# An antibody Fv against a Bacillaceae DUF1653 protein

The starting design was an antibody Fv that met its target, a DUF1653 domain-containing protein from Bacillaceae, through VH, chiefly CDR-H2.

Target: MDNKKVKIYRYYKGGIYLVTGKGKQTGTNEEMVIYEDAKGNTWIEPQSTFMADIEVCGVKVPRFEHLGNFYKSN

Starting design: VH: EVQLVQSGAEVKKPGSSVKVSCKASGYTFTSYMMHWVRQAPGQGLEWIGEILPYWDLAKYNQKFKDRATLTVDKSTSTAYMELSSLRSEDTAVYYCARSEFGPDGRALDVWGQGTLVTVSS VL: DIQMTQSPSSVSASVGDRVTITCKASQSVSNYLAWYQQKPGKSPKLLIYKVGNLQSGVPSRFSDSGSGTDFTLTISSLQPEDFATYFCQQTKYSPTTFGGGTKVEIK

The two are predicted to dock like this:
């Protein structure tokens, strides 16, 4: 496990989120993404929604954009 | 009033390290990225890296990855840049600068006053 | 890494002149381009970001244009306080990179 790399995303309306996990919703078996905002709140939503594209002023952009590799500073 | 205030000038010998501080005030420290940029005398600007203060996560220009370390102290709203194995070509003014998150937020809207680091042979 | 090429390296101009500075990226950066002004002994100052977005407090005589690889900064009527060095920056790719600068001098 490369624990130096973490998954950081930018929401299309602004803000940075750290993906902390994935899971399945009991009953529906829907794939869920677990993520944290920069205020320490934890959020859960369907992976299909998280990974979706959205239209902004006629342009298709990712709803959550992956920002590449970040590293722990320790 | 948003301010970034950096530590004072330093004179270093080749092979040593320097740690420059950048104290932020007037805004929520963890809500912006902090960047480090240097400028050799009479030269252009060179990006060293960026840090996300809330998670203490850094991204580096590959040129500096083996020698630069970016850290923060959230309790004092202070960012640090440490550069090791100094050479004469590391003589430059080192700036901290903040940005909003993401590509359209990477413009550096507030800059520190700069810290001259001189590496004398 | 994206190479940012500025031209000219210097320009001599008089107060009231229209000054145009160009910036060329080695590959497309879309409209993720910023411009900075720097006076001797001072930190850079953000002028314009994401092509067309004037930073608060920056006079309207500053404008830019471009998309992809070719960008321009224009000062419509040069003022005494505008004699400085100007840098472009691409903000799309990591590492973010700067042009080599254009010095605007008194004629």
């Amino acid at each position: 496990m490369d624990n130096k790399k973490v998954k950081i995303y930018r929401y299309y309306k602004g803000g940075i989120y750290l993906v902390t996990g994935k899971g399945k919703q009991t009953g529906t078996n829907e794939e869920m993404v677990i993520y944290e905002d920069a205020k320490g709140n934890t959020w859960i939503e369907p992976q299909s929604t998280f990974m979706a594209d959205i239209e902004v002023c006629g342009v298709k952009v990712p709803r959550f954009e992956h920002l590449g590799n970040f590293y722990k500073s320790n | 009033e948003v301010q970034l205030v950096q530590s004072g000038a330093e004179v270093k010998k080749p092979g040593s390290s320097v740690k420059v501080s950048c104290k932020a005030s007037g805004y929520t420290f963890t809500s912006y990225m902090m960047h480090w940029v240097r400028q050799a005398p009479g030269q252009g600007l060179e990006w060293i890296g960026e840090i996300l203060p809330y998670w203490d996560l850094a991204k580096y220009n590959q040129k500096f990855k083996d020698r630069a370390t970016l850290t923060v102290d959230k309790s004092t709203s202070t960012a640090y840049m440490e550069l090791s194995s100094l050479r004469s070509e590391d003589t430059a003014v080192y700036y901290c600068a903040r940005s909003e998150f993401g590509p359209d937020g990477r413009a550096l809207d507030v800059w520190g006053q700069g810290t001259l680091v001189t590496v004398s042979s | 890494d994206i190479q940012m090429t500025q031209s000219p390296s210097s320009v001599s101009a008089s107060v009231g002149d229209r000054v145009t500075i160009t910036c060329k990226a080695s590959q497309s950066v879309s409209n993720y381009l910023a411009w900075y002004q720097q006076k001797p002994g001072k930190s850079p100052k953000l002028l314009i970001y994401k092509v067309g977005n004037l930073q608060s407090g920056v006079p309207s005589r500053f404008s830019d244009s471009g998309s992809g690889t070719d960008f321009t900064l224009t000062i419509s009527s040069l003022q005494p306080e505008d004699f400085a060095t100007y840098f472009c920056q691409q903000t799309k790719y990591s590492p973010t990179t700067f042009g080599g600068g254009t010095k605007v001098e008194i004629k």

With each chain numbered sequentially, VH Leu52, Trp55 and Leu57 covered a nonpolar strand surface that included target Val6, Ile8, Ile16, Leu18 and Phe70. VH Asp56 and Ala58 formed backbone hydrogen bonds with target Ser73 and Tyr71, while VH Phe101 lay against target Gly15 and Ile16.

All structures and outcomes here were computed rather than measured, so each change in binding is a prediction.

## CDR-H2 on the target's strands

The first mutant combined VH L52I/A58V. Leu52 had touched target Ile8, Ile16 and Phe70, whereas Ala58 offered only its backbone bond. The pair was expected to help binding and became the current lead. Ile52 stayed against target Ile8 and Phe70, and Val58 added contact with target Tyr71 and Ser73. Both β-branched residues may suit an extended backbone, but neither could be credited alone.

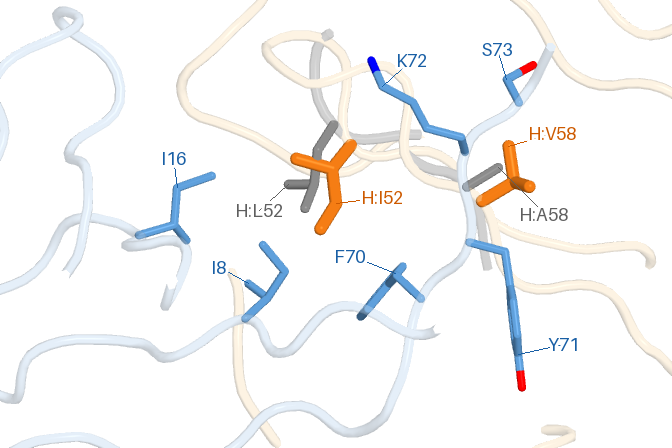
VH L52I/A58V near target Ile8, Phe70, Tyr71 and Ser73, with old side chains gray, new ones orange and target residues blue. Only one of the repeated predictions is pictured each time, with dashes for its possible hydrogen bonds; only those that persist from model to model count as bonds in the text.

VH I52W put an indole where isoleucine met target Ile8 and Phe70. It was expected to hurt greatly. Trp52 reached only target Ile16, and VH Trp55 also lost target Ile8, suggesting that the ring was too bulky for this spot.

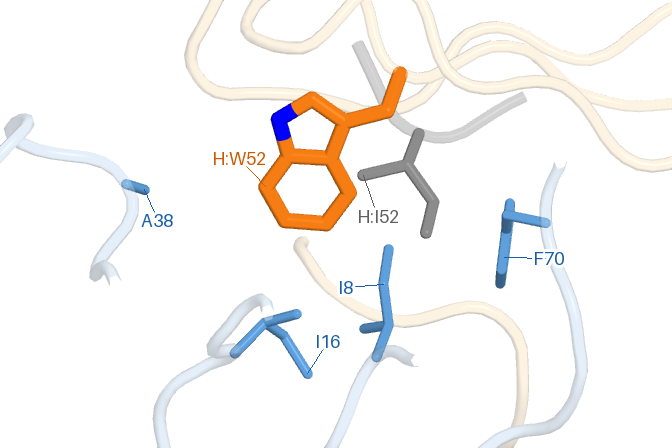
VH I52W with target Ile8, Ile16 and Phe70.

## CDR-H3 at the rim

VH G102Y replaced a glycine that only grazed target Arg10 and Leu67. Little change in binding was expected, and glycine stayed. Tyrosine merely brushed Arg10, apparently finding no surface to settle on.

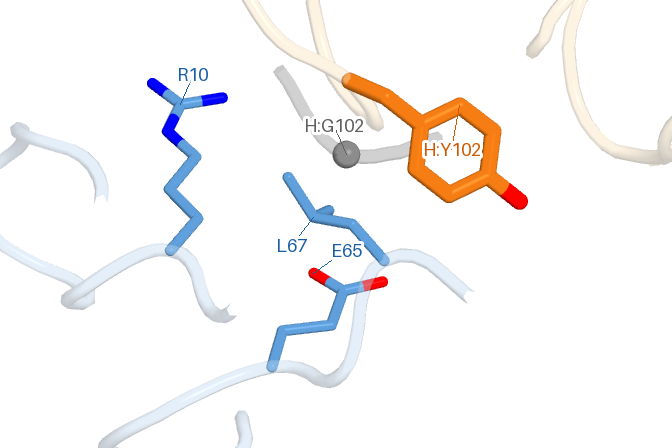
VH G102Y with target Arg10, Glu65 and Leu67.

## The tip and flanks of CDR-H2

VH W55Y altered a residue that spanned target Ile8, Ile16 to Leu18 and Glu36 to Ala38, hydrogen-bonding to Glu36 and, through its backbone, to target Lys72. The mutation was expected to hurt severely. No reliable bound arrangement emerged, so new contacts could not be assigned. A smaller ring probably could not cover so broad a patch.

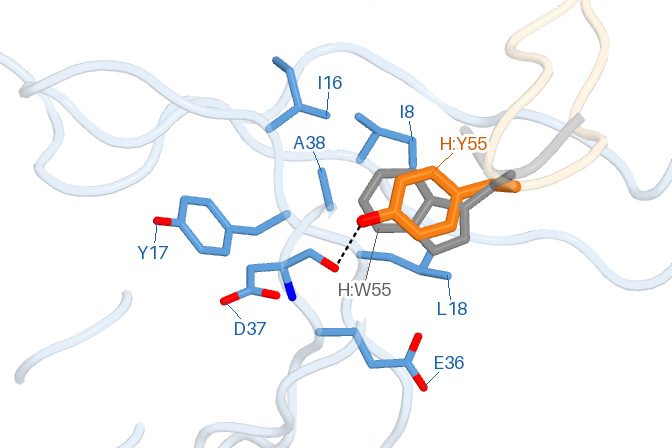
VH W55Y with target Ile8, Ile16 to Leu18 and Glu36 to Ala38.

In VH V58Q, glutamine replaced the valine resting against target Tyr71 and Ser73. This was expected to hurt. The backbone bond to Tyr71 survived, but the side-chain contacts went, as did backbone bonds from VH Asp56 and framework Leu70 to target Ser73. A long, flexible polar side chain may be costly to confine here.

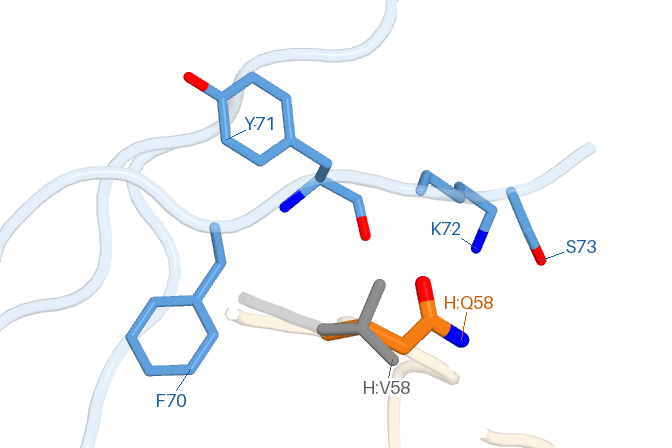
VH V58Q beside target Phe70 to Ser73.

VH V58E placed a negative charge at the same valine, next to target Tyr71 and Ser73. It too was expected to hurt. Glu58 kept the backbone bond and both touched and hydrogen-bonded to Ser73, while VH Leu70 lost its bond to that serine. The new bonds perhaps failed to repay the cost of stripping water from a carboxylate.

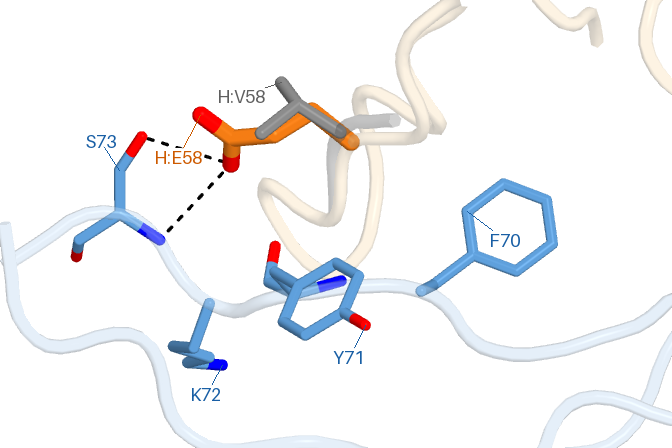
VH V58E beside target Phe70 to Ser73.

VH E50M/Y54V changed Glu50, which lay on target Phe70, and Tyr54, which touched target Ala38 and Lys39 and bonded to the Gly40 backbone. The pair was expected to make little difference and was not kept. Met50 still met Phe70, Val54 retained only Ala38, and VH Lys59 moved its hydrogen bond from the backbone of target Leu67 to that of Asn69. The tyrosine's extra contacts seemed dispensable, unless methionine offset their loss.

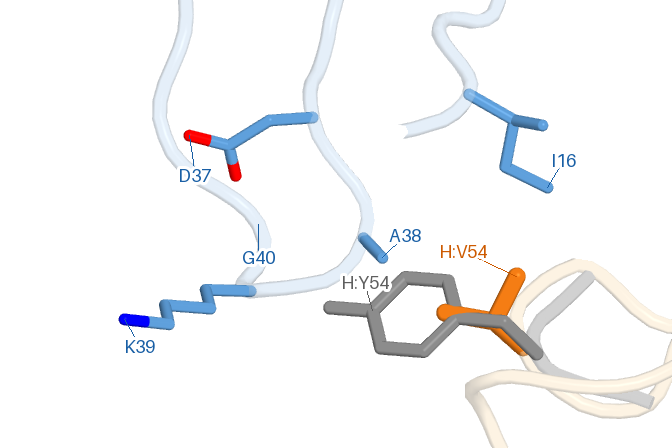
VH Y54V with target Ala38, Lys39 and Gly40.

## The base of CDR-H3

VH E100D shortened an acidic residue that had no steady contact with the target. The mutation was expected to help, and it joined L52I/A58V in the current lead. Asp100 made no steady contact either, although VH Lys59 now reached target Gly68. The contacts did not readily explain the gain; an effect on loop shape was possible.

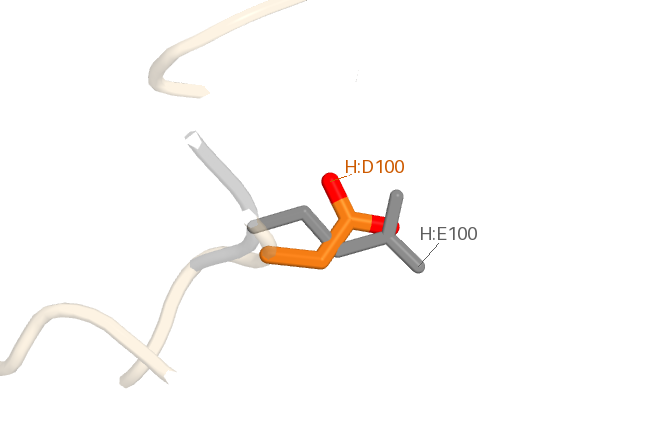
VH E100D, with the old binder laid onto the new pose and no target residue near enough to draw.

## CDR-H2 around target Phe70

VH E50I/V58Y replaced the glutamate on target Phe70 and the valine against target Tyr71 and Ser73. Predicted binding stayed about level, and the current lead stood. Ile50 kept Phe70 and Tyr58 stretched along target Tyr71, Lys72 and Ser73, while VH Lys59 left target Gly68. There seemed to be room for a ring at VH position 58, though no net benefit in this pairing.

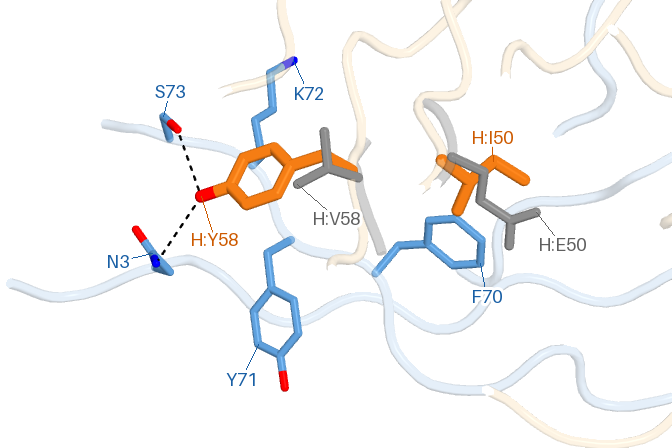
VH E50I/V58Y with target Asn3 and Phe70 to Ser73.

VH Y54L/L57G exchanged the tyrosine beside target Ala38 to Gly40 and the leucine covering target Val6, Ile8, Phe70 and Lys72. Together they were expected to hurt badly. Leu54 touched only Ala38, and Gly57 scarcely reached the target. VH Trp55 lost its bond to target Glu36 and its contact with Asp37, and VH Ile52 lost target Ile16. New contacts from VH Met33 and Phe101 did not compensate. Removing the Leu57 side chain was the likelier cause, since an earlier mutant had tolerated losing Tyr54, but it was not tested alone.

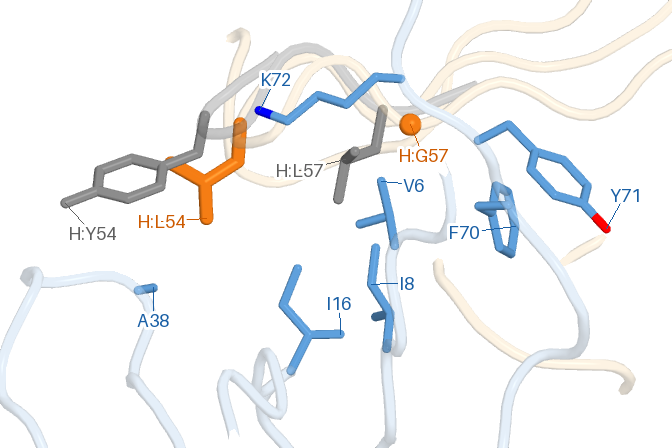
VH Y54L/L57G with target Val6, Ile8, Ala38, Phe70 and Lys72.

VH I52Y replaced an isoleucine that, in the current lead, touched target Ile8, Ile16 and Phe70. It was expected to hurt greatly. Tyr52 left that cluster and only skimmed target Ala38, while VH Trp55 and Lys59 lost hydrogen bonds to target Lys72 and Leu67. As with tryptophan, a large ring appeared to disrupt a site suited to a compact aliphatic group.

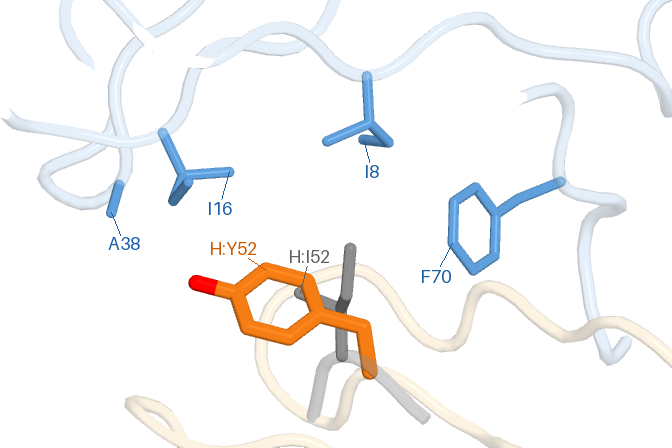
VH I52Y with target Ile8, Ile16, Ala38 and Phe70.

## CDR-H1 and neighboring CDR-H2

VH M33F changed a methionine that made only glancing contact with target Phe70. This was expected to help, and it was carried into the current lead. Phe33 settled against target Ile16, and VH Pro103 gained contact with target Lys13. The rigid ring plausibly extended the nonpolar interface better than a flexible methionine could.

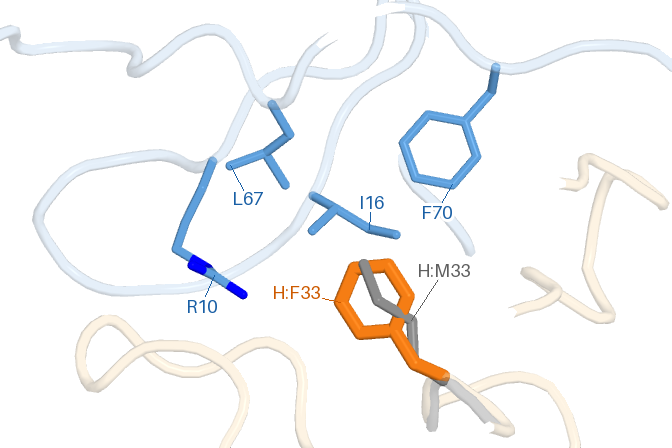
VH M33F with target Arg10, Ile16, Leu67 and Phe70.

VH V58T swapped a methyl for a hydroxyl on the valine touching target Tyr71 and Ser73. It was expected neither to help nor to hurt, and valine remained. Thr58 kept the backbone pairing and traded the packing for another hydrogen bond to the Tyr71 backbone, while VH Phe33 gained target Phe70. The bond from VH Leu70 to target Ser73 disappeared here too, so that loss alone was unlikely to explain the glutamine and glutamate results. Threonine's valine-like shape may have sufficed.

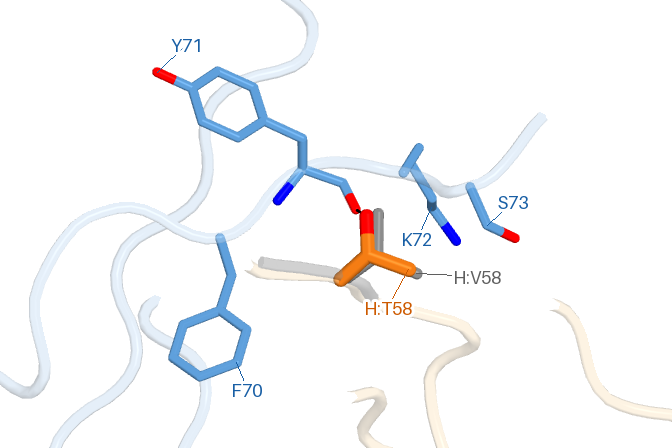
VH V58T beside target Phe70 to Ser73.

VH F33W enlarged the ring resting on target Ile16. The change was expected to hurt. Trp33 kept Ile16 and added target Leu67, so the contacts did not account for the decline. The indole may have fitted only with strain.

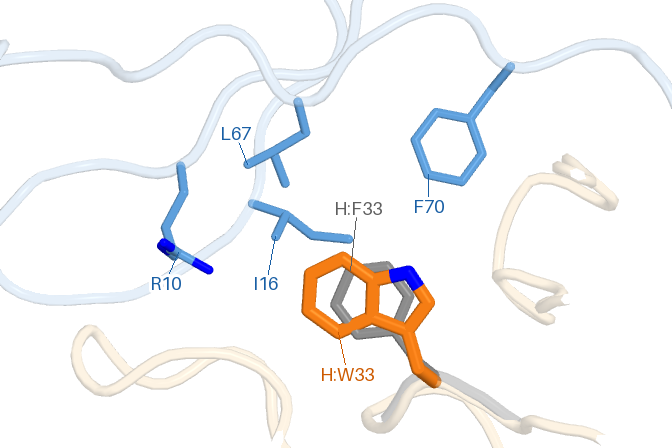
VH F33W with target Arg10, Ile16, Leu67 and Phe70.

VH W55Y was then made in the current lead, where tryptophan still bridged target Ile8, Ile16 to Leu18 and Glu36 to Ala38. Again it was expected to hurt severely. Tyr55 touched Ile8 and Leu18 and hydrogen-bonded to the target backbone at Glu36, Asp37 and Ala38, but both it and VH Ile52 lacked contact with target Ile16. Polar bonds apparently could not replace the indole's broad coverage.

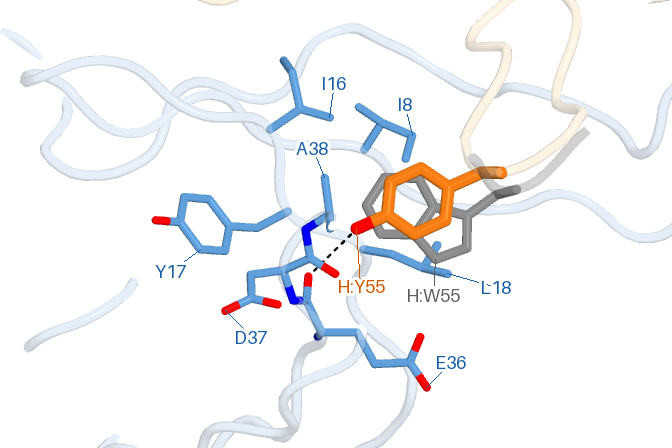
VH W55Y with target Ile8, Ile16 to Leu18 and Glu36 to Ala38.

## CDR-H3 over target Gly15

VH F101G removed the ring from a residue that lay over target Gly15 and Ile16 and paired with the Gly15 backbone. It was expected to hurt greatly. The backbone bond persisted, but the packing vanished and VH Pro103 lost target Lys13. VH Phe33 gained target Leu67 and Phe70, and VH Arg106 no longer sat near the like-charged target Arg10, yet the missing ring seemed to outweigh both changes.

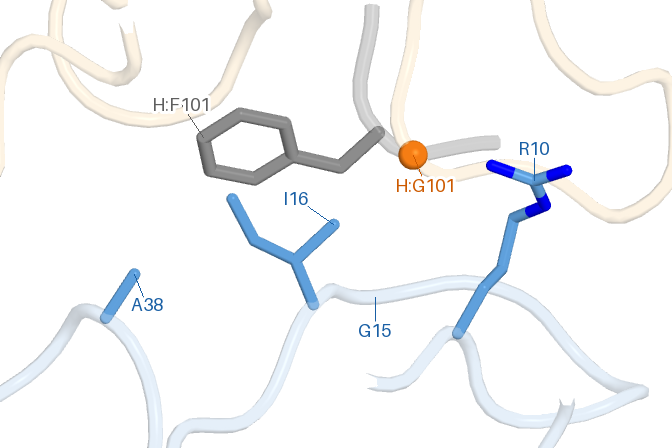
VH F101G with target Arg10, Gly15 and Ile16.

VH F101N substituted a small amide for the same ring on target Gly15 and Ile16. This was expected to hurt, though less than glycine. Asn101 retained both partners and the backbone bond, while VH Ile52 lost target Ile16 and VH Phe33 gained target Phe70. An amide probably covered this patch less well than a flat, nonpolar face.

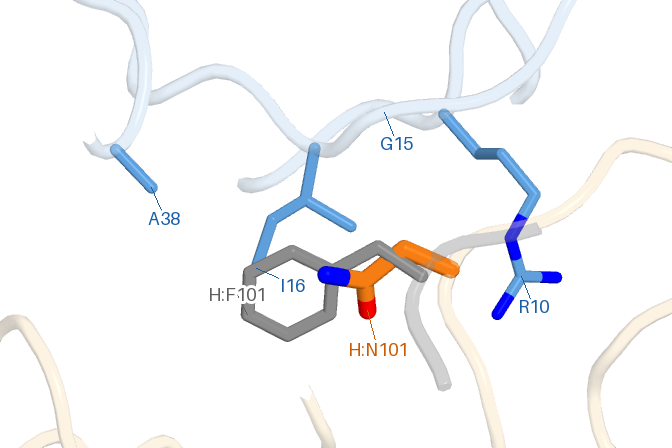
VH F101N with target Arg10, Gly15 and Ile16.

VH F101Y added a hydroxyl to the ring over target Gly15 and Ile16. No appreciable change was expected, and phenylalanine stayed. Tyr101 reproduced its contacts, consistent with the aromatic face being what mattered.

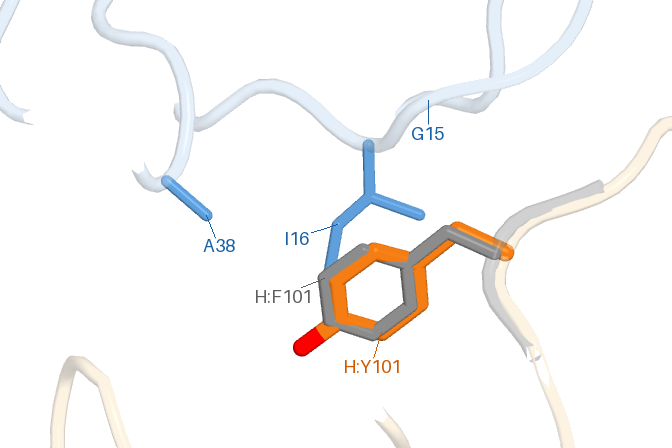
VH F101Y with target Gly15, Ile16 and Ala38.

## The whole interface

The best design of the series carried VH M33F/L52I/A58V/E100D, with VL unchanged. It was predicted to bind far better than the start, and its interface was modelled with confidence.

Final design: VH: EVQLVQSGAEVKKPGSSVKVSCKASGYTFTSYFMHWVRQAPGQGLEWIGEIIPYWDLVKYNQKFKDRATLTVDKSTSTAYMELSSLRSEDTAVYYCARSDFGPDGRALDVWGQGTLVTVSS VL: DIQMTQSPSSVSASVGDRVTITCKASQSVSNYLAWYQQKPGKSPKLLIYKVGNLQSGVPSRFSDSGSGTDFTLTISSLQPEDFATYFCQQTKYSPTTFGGGTKVEIK

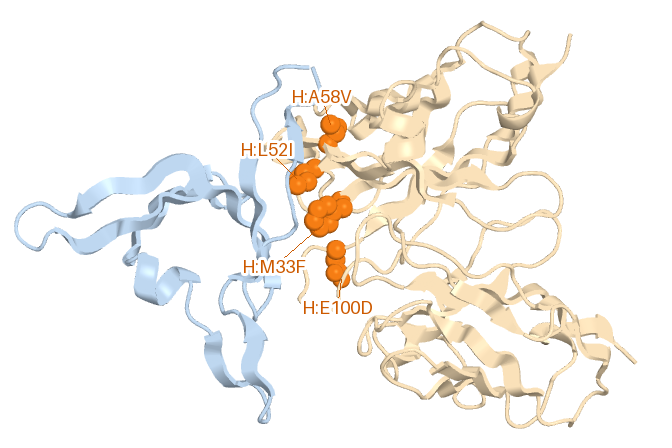
The final complex, with the target pale blue, the binder pale orange and side chains that differ from the start as orange spheres.

The predictions favored close nonpolar coverage of target Ile8, Ile16 and Phe70. On VH, that meant a compact aliphatic residue at 52, tryptophan at 55 with its bond to target Glu36, phenylalanine at 33 and probably leucine at 57. They also favored phenylalanine or tyrosine at VH 101, over target Gly15, and valine or threonine at VH 58, where the backbone paired with target Tyr71. Aspartate was preferred to glutamate at VH 100 despite making no steady contact, while VH 50 and 54 tolerated some paired substitutions.

The changes to avoid on VH were large rings at 52, tryptophan at 33, tyrosine at 55, glutamine or glutamate at 58, loss of the ring at 101 and probably glycine at 57. On this surface, predicted binding followed side-chain size and shape more closely than it followed added hydrogen bonds.